A glutamine in the first turn of a helix marks this site on the target, ribosomal protein L7Ae from Bacillota. It lies between a polar loop and a patch of valine and isoleucine, with a second helix and an acidic tail farther along. The binder is a nanobody of 122 residues.

Target sequence: MPNKKYLSMLGMARRAGKLSMGHDMALKAVMEHKTELVIFASDVSQRLVGEFDVAIEKSKHDVTVSIIPETINDIHRALGYKAGVITVDDINFSRRIKELINQEENEYGNKD

Starting nanobody: QVQLVESGGGLVQAGASLRLSCAASGSEVNILYGRFGWYRQAPGKQRELVAAIKGFDQDTNYADSVKGRFTISRDRAKNMVYLQMNSLKPEDTAVYYCNFKGRLQKHPDDSWGQGTQVTVSS

Modelled complex:
């Protein structure tokens, strides 16, 4: 099955060294204001998402949160690394990936 | 578990406007990042999506039959979702339902309100 476009772009961002993957690295990226985009796998806990919500609020920076339909295993398969949370640590990658996620959510659900 | 309460329905004449409201309460994280939709069901018809809005931005989509006439919006601070319905037609007569879908598999939430009747007379 071909990857969705945002997964391919995430792969490119990873190869460029522009992702923080996993809890500790992603939280650090948020607190150090390195990212505008936090992505969660669909099978993470609500507690994990809530932890980042608090951190983003405390950072006082505009950070978008996206929960994608892919599981942790799907991310591992697509990116070669197992992570429930990823930050995109580059403004251009962040904005492009946001666009691609939005496009997928609108495009092929028909009615949705 | 997210709970939804709709209001704002009623009987109006064709060409009029109504604004539906949906108050959401419950799990704050799910509400913040989930998806809201307005659905409607007319007698003898299947329930259909009318409009949807995502929780973290203003990204919206609409059924073709309501584009240009209806607007979905959200007040994130009040956890309110609105459906502004302009240029109402008799074909818009239905029970309108607010729906919330969570995005987390471990906390599945597909919550519906009780519905509010909208009746458009000619």
């Amino acid at each position: 099955m071909p990857n969705k476009k945002y997964l391919s772009m995430l792969g490119m961002a990873r190869r460029a060294g522009k992702l923080s993957m996993g809890h500790d690295m992603a939280l650090k990226a948020v607190m150090e204001h390195k990212t505008e985009l936090v992505i969660f796998a669909s099978d993470v806990s609500q507690r994990l998402v809530g932890e980042f919500d608090v951190a983003i609020e405390k950072s006082k920076h505009d950070v978008t949160v996206s929960i994608i339909p892919e599981t942790i295993n799907d991310i591992h398969r697509a990116l070669g690394y197992k992570a429930g949370v990823i930050t995109v640590d580059d403004i251009n990658f962040s904005r492009r990936i946001k666009e691609l996620i939005n496009q997928e959510e609108n495009e092929y659900g028909n009615k949705d | 578990q997210v709970q939804l309460v709709e209001s704002g329905g009623g009987l109006v004449q064709a060409g009029a406007s109504l604004r539906l409201s949906c108050a959401a309460s419950g799990s704050e994280v799910n509400i913040l990042y989930g998806r809201f939709g307005w659905y409607r069901q007319a007698p003898g018809k299947q329930r259909e999506l009318v409009a949807a809005i995502k929780g973290f931005d203003q990204d919206t989509n609409y059924a073709d039959s309501v584009k240009g006439r209806f607007t979905i919006s959200r007040d994130r601070a009040k956890n309110m979702v609105y459906l502004q319905m302009n240029s109402l037609k008799p074909e818009d007569t239905a029970v309108y339902y607010c729906n919330f879908k969570g995005r987390l598999q471990k906390h599945p939430d597909d919550s519906w309100g009780q519905g509010t009747q909208v009746t458009v007379s000619s």

Residues are numbered sequentially along each chain, with no antibody numbering scheme. All structures and binding effects described here come from computation, and none from experiment.

At the start, the binder's CDR1 and CDR3 loops meet at that glutamine, target Gln46, and cover target Val49 and Ile67. CDR2 lies against the target's strand at Thr64 to Ser66 and its helix at Asn102 to Asn106. Each trial is compared with the baseline, the best design so far.

## Trial 1: Position 106

Swapping Lys106 to His in CDR3 is predicted to impair binding. Like lysine, histidine rests against target Asp43 and hydrogen-bonds to its backbone, so the contacts leave the loss unexplained. The starting design remains the baseline.

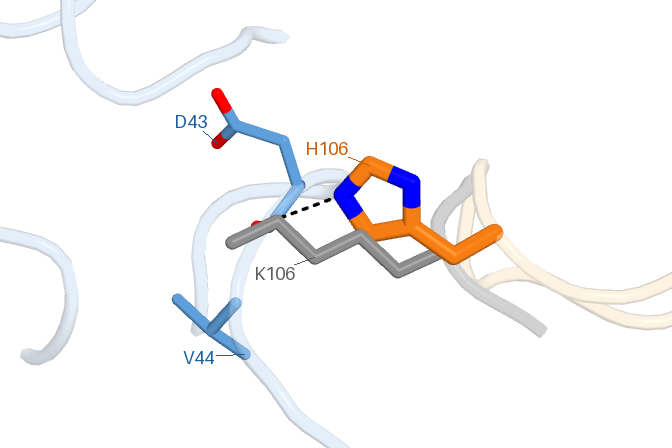
Lys106 to His beside target Asp43 and Val44, with the old side chain gray, the new one orange and target residues blue. Each close-up shows one of several predicted models, with close polar atoms joined by dashes; the text goes by what most predictions agree on, which may be fewer bonds.

## Trial 2: Position 106

Lys106 to Tyr brings a large predicted loss. The variant has no reliable modelled placement, so its contacts cannot be read. A bulky ring may fit poorly against the loop around target Asp43, and lysine stays.

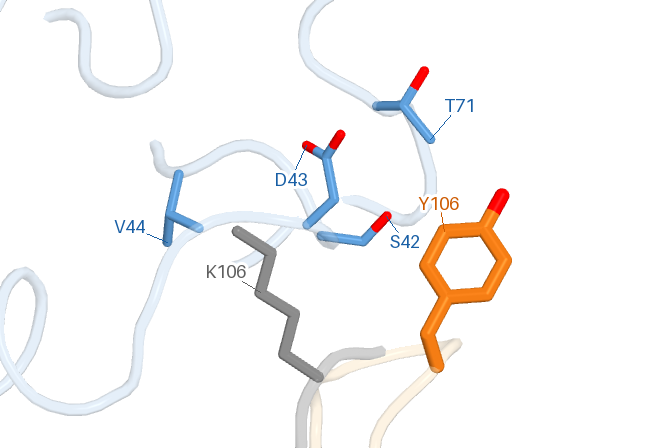
Lys106 to Tyr, laid onto the earlier design's pose, near target Ser42, Asp43, Val44 and Thr71.

## Trial 3: Positions 29 and 107

Val29 to Phe in CDR1, with His107 to Asp in CDR3, comes out behind in the prediction. Valine sits against target Gln46 and Val49, whereas phenylalanine only grazes Gln46. Asp107 replaces histidine's packing on Gln46 with a hydrogen bond, but binder Ser27 loses its own bond there. Either swap could be responsible, and neither is kept.

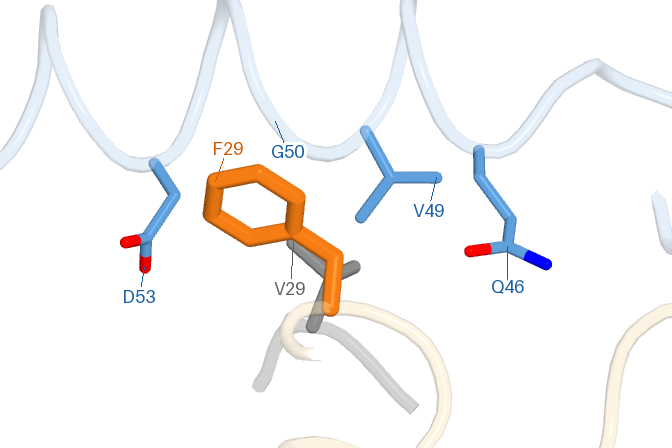
Val29 to Phe near target Gln46, Val49, Gly50 and Asp53.

## Trial 4: Position 27

Changing Ser27 to Pro in CDR1 gives a predicted loss. Serine hydrogen-bonds to target Gln46, while proline, with neither a hydroxyl nor a backbone NH, hardly reaches it. The missing bond is a likely cause, and serine is retained.

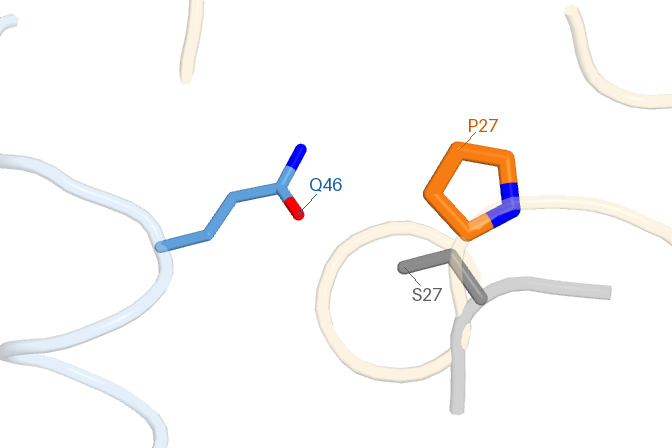
Ser27 to Pro beside target Gln46.

## Trial 5: Positions 56 and 107

Together, Phe56 to His in CDR2 and His107 to Asn are predicted to impair binding. Phenylalanine spans target Thr64, Val65 and Ser66, but the smaller, more polar histidine covers only Val65. Asn107 hydrogen-bonds to target Gln46, and the nanobody shifts on the target. Reduced coverage of the strand may contribute, though the effects cannot be separated. Both swaps are dropped.

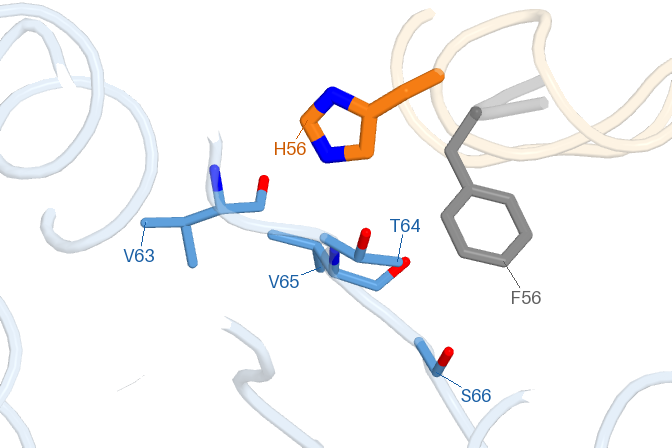
Phe56 to His against target Val63, Thr64, Val65 and Ser66.

## Trial 6: Positions 104 and 107

The CDR3 pair Leu104 to Met and His107 to Phe falls far behind in the prediction. In the baseline, leucine nestles among target Gln46, Val49 and Ile67, and histidine leans on Gln46. The variant cannot be placed with confidence, so the cause is unresolved. The baseline stands.

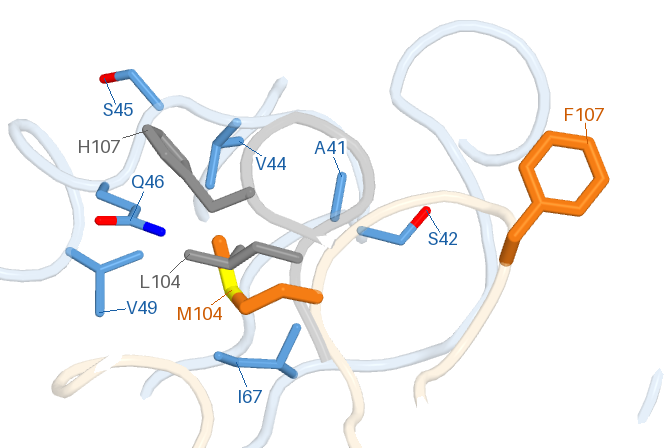
Leu104 to Met and His107 to Phe near target Ser42, Gln46, Val49 and Ile67.

## Trial 7: Positions 56 and 59

In CDR2, Phe56 to Leu with Asp59 to Ser is predicted to improve binding. Leucine gives up target Val65, keeps Thr64 and Ser66, and reaches Lys98, Ile101 and Asn102 on the helix. Its backbone hydrogen-bonds to Asn102, the former partner of binder Asp59, while Ser59 just brushes target Asn106. Binder Lys101 also settles against target Asp112.

Bridging strand and helix plausibly helps, but neither swap is tested alone. Both enter the baseline.

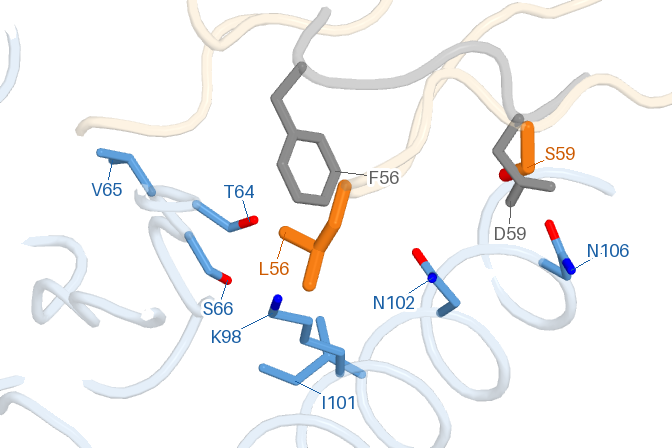
Phe56 to Leu and Asp59 to Ser, with the old binder laid onto the new pose, near target Thr64, Ser66, Lys98, Ile101, Asn102 and Asn106.

## Trial 8: Position 101

Replacing binder Lys101 with Arg in CDR3 produces a large predicted loss. Where lysine simply rests on target Asp112, arginine forms a salt bridge and also hydrogen-bonds to target Asn110. Framework residue Tyr39 of the binder loses its contact with Asp112. These changes do not readily explain so large a drop, and lysine stays.

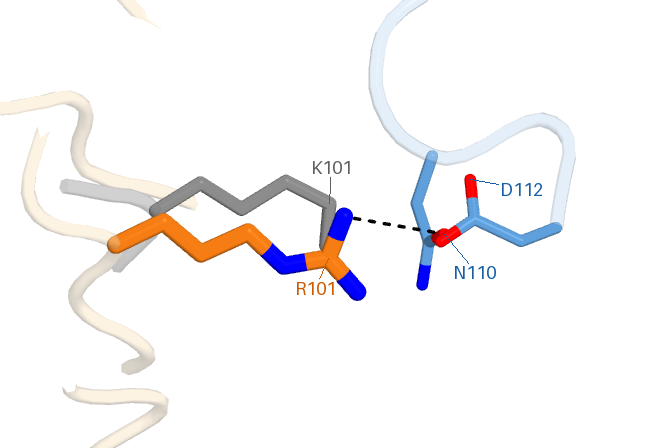
Binder Lys101 to Arg beside target Asn110 and Asp112.

## Trial 9: Positions 27 and 101

Combining Ser27 to Gly with Lys101 to Arg is predicted to impair binding. Glycine forfeits serine's hydrogen bond to target Gln46, although the backbone of binder Asn30 picks one up. Arginine again pairs with target Asp112, while binder Leu56 loses its hold on target Lys98 and its backbone bond to Asn102. Arginine's result alone makes it a suspect here, but glycine's share is unclear. Neither swap is adopted.

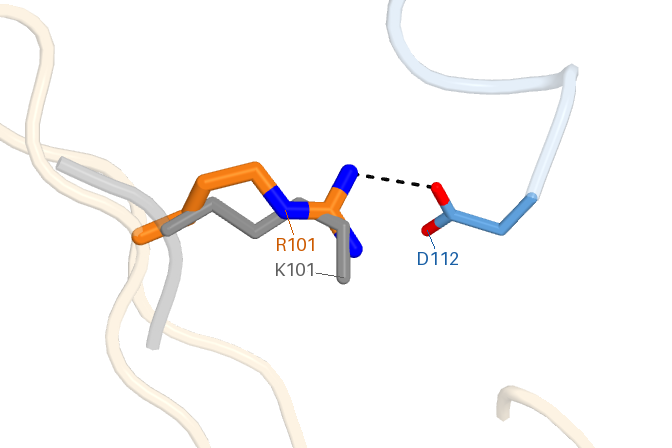
Binder Lys101 to Arg beside target Asp112.

## Trial 10: Position 106

Lys106 to Glu comes out ahead in the prediction. The side chain leaves the backbone of target Asp43, lies against Ser45, and hydrogen-bonds to both the backbone and side chain of Gln46. A helix's first turn exposes backbone NH groups that suit a carboxylate, which may explain why glutamate helps where histidine and tyrosine do not.

The gain comes despite lost contacts from binder Tyr39, Lys54 and His107 to target Asp112, Asn106 and Gln46, respectively. Glu106 joins the baseline.

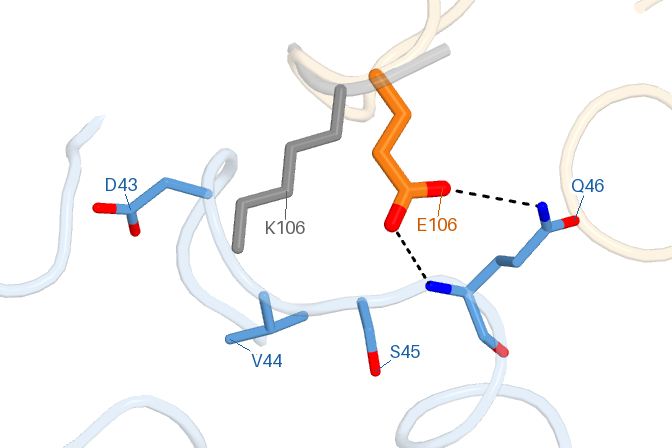
Lys106 to Glu near target Asp43, Val44, Ser45 and Gln46.

## Trial 11: Position 61

Lengthening Asn61 to Gln in CDR2 yields a predicted loss. Asparagine has no consistent target contact, and glutamine only skims target Asn106 and Asn110. The contacts offer no clear reason, and Asn61 remains.

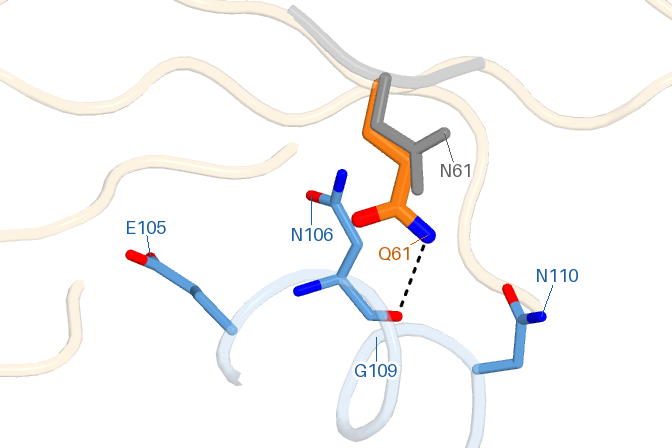
Asn61 to Gln, with the old binder laid onto the new pose, near target Glu105, Asn106, Gly109 and Asn110.

## Trial 12: Position 103

Arg103 to His in CDR3 is predicted to impair binding severely. Arginine lies along target Ile67 and forms a salt bridge with Glu105. Histidine keeps only the Ile67 contact, and binder Tyr33 slips off that residue. Histidine is shorter and mostly uncharged, so the position probably needs both reach and positive charge. Arginine is kept.

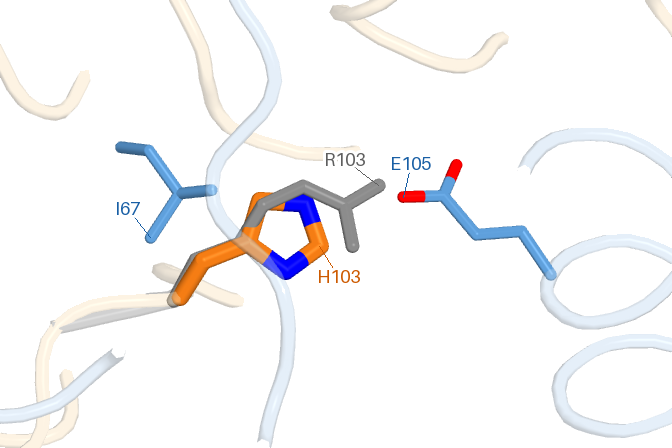
Arg103 to His near target Ile67 and Glu105.

## Trial 13: Positions 30 and 35

Two CDR1 swaps, Asn30 to Gln and Arg35 to Phe, give a predicted gain. Position 30 only grazes target Gln46 before and after. Arg35, initially paired with target Asp112, has no stable partner in the current baseline, whereas phenylalanine packs against target Glu105. The backbone of binder Leu56 gains a hydrogen bond to Glu105, while binder Tyr39 hydrogen-bonds to Asp112 and Lys101 forms a salt bridge with it.

The contacts point toward Phe35, whose ring could cover glutamate's nonpolar stem, but its effect is not isolated. Both swaps are carried forward.

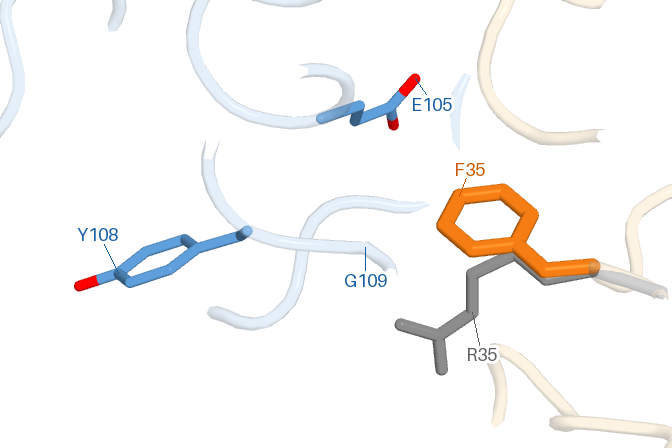
Arg35 to Phe near target Glu105, Tyr108 and Gly109.

## Trial 14: Positions 55 and 61

With Gly55 to Arg and Asn61 to Phe, both in CDR2, the design comes out far behind in the prediction. Arg55 packs on target Glu105, which glycine scarcely reaches, and bonds to it through its backbone. Phe61 finds no lasting partner. The nanobody shifts, binder Leu56 leaves target Ser66, and binder Leu56 and Asp57 lose their backbone bonds to target Asn102. The loop may need glycine's small size or flexibility, though Phe61 could also contribute. The baseline is unchanged.

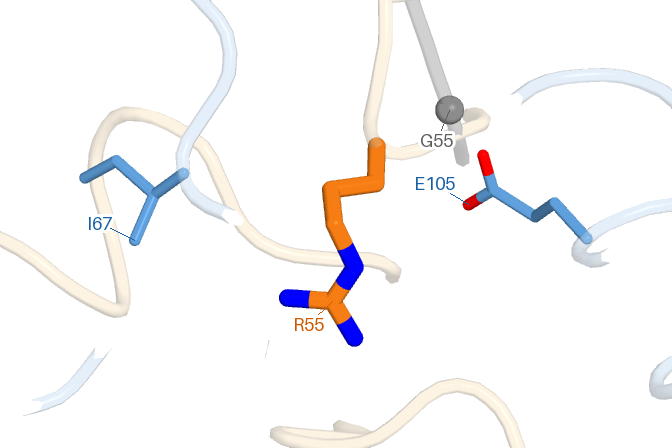
Gly55 to Arg near target Ile67 and Glu105.

## Trial 15: Positions 29 and 57

Val29 to His, paired with Asp57 to Arg in CDR2, results in a large predicted loss. Histidine abandons target Gln46 and Val49 to sit on Gly50 and hydrogen-bond to Asp53. Arginine loses aspartate's packing and backbone bond at target Asn102. Binder Tyr39, Leu56 and Leu104 each lose contact too, at target Asp112, Glu105 and Ser42. Disruption on both sides of the site probably outweighs the new bonds, and neither swap is kept.

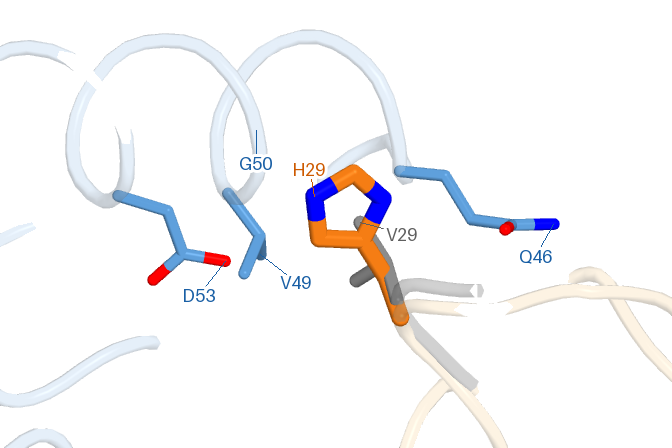
Val29 to His near target Gln46, Val49, Gly50 and Asp53.

## Trial 16: Position 33

Shrinking Tyr33 to Ser in CDR1 is predicted to impair binding sharply. Tyrosine covers target Val49, Asp53, Val65 and Ile67 and hydrogen-bonds to Asp53, while serine touches only Ile67. Hydrogen bonds from binder Tyr39 to target Asp112 and binder Glu106 to target Gln46 also disappear. Serine seems too short to fill the space or reach the aspartate, so tyrosine stays.

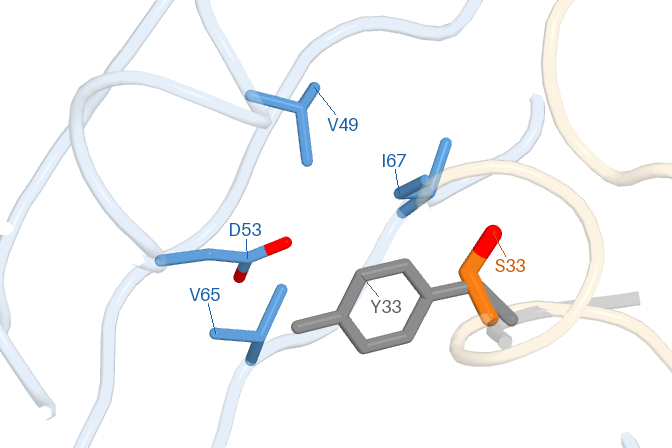
Tyr33 to Ser near target Val49, Asp53, Val65 and Ile67.

## Trial 17: Position 33

For Tyr33 to Leu, the predicted loss is large. No dependable pose emerges for comparing contacts. Taken with the serine result, this suggests that neither a hydroxyl nor a nonpolar side chain alone replaces tyrosine, which offers a broad ring and can bond to target Asp53. The baseline holds.

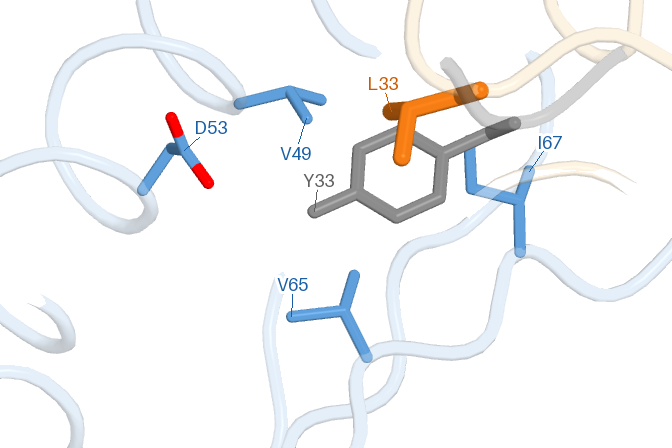
Tyr33 to Leu near target Val49, Asp53, Val65 and Ile67.

## Trial 18: Positions 56 and 59

Leu56 to Phe with Ser59 to Tyr leaves predicted binding about level. Phenylalanine covers the same strand and helix residues and adds packing on target Asn102, but lacks leucine's backbone bonds to Asn102 and Glu105. Tyr59 trades serine's hydrogen bond to target Asn106 for packing and a bond at Asn102. The exchanges appear to balance, so leucine is not the only residue able to bridge this gap. The baseline is retained.

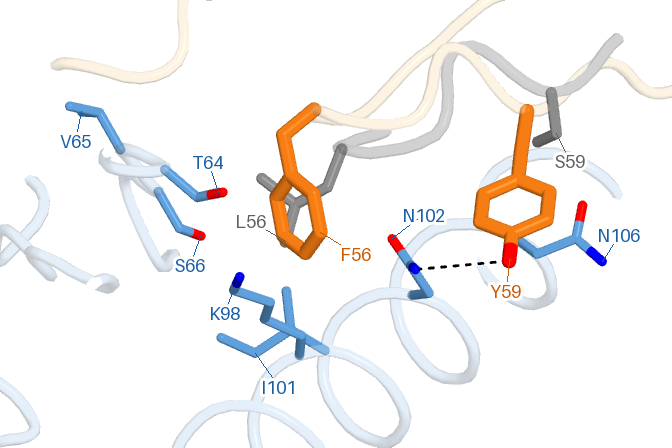
Leu56 to Phe and Ser59 to Tyr near target Thr64, Ser66, Lys98, Ile101, Asn102 and Asn106.

## The final design

The best design overall comes from trial 13 and carries Asn30 to Gln, Arg35 to Phe, Phe56 to Leu, Asp59 to Ser and Lys106 to Glu. It is far ahead of the start in predicted binding, and its interface is modelled with confidence.

Final nanobody: QVQLVESGGGLVQAGASLRLSCAASGSEVQILYGFFGWYRQAPGKQRELVAAIKGLDQSTNYADSVKGRFTISRDRAKNMVYLQMNSLKPEDTAVYYCNFKGRLQEHPDDSWGQGTQVTVSS

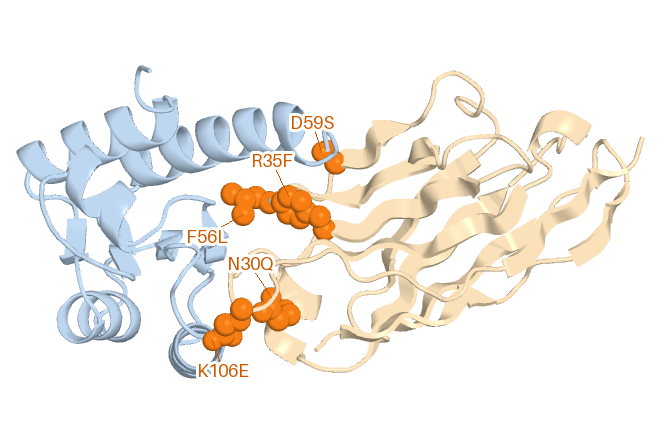
The whole final complex, with the target pale blue, the binder pale orange and side chains that differ from the start as orange spheres.

## What the target wants

The predictions favor nonpolar cover over target Val49 and Ile67, with binder Tyr33 also bonding to target Asp53 and binder Val29 and Leu104 packing nearby. Around target Gln46, they favor hydrogen-bonding partners: serine at binder position 27 and glutamate at 106. Binder Gln105 holds target Ser42, though it is never varied.

Across the site, they favor a long, positive side chain at binder position 103 for target Glu105, with Phe35 alongside, and a hydrophobic residue at 56 bridging strand and helix. Binder Asp57 holds target Asn102, while binder Tyr39 and Lys101 engage target Asp112.

The swaps to avoid are smaller residues at binder position 33, proline at 27, histidine at 103, rings at 106, glutamine at 61 and arginine at 101, despite its added polar contacts. Rings at 29, arginine at 55 or 57, and replacements at 104 or 107 also fare poorly in the predictions, but are tested only in pairs.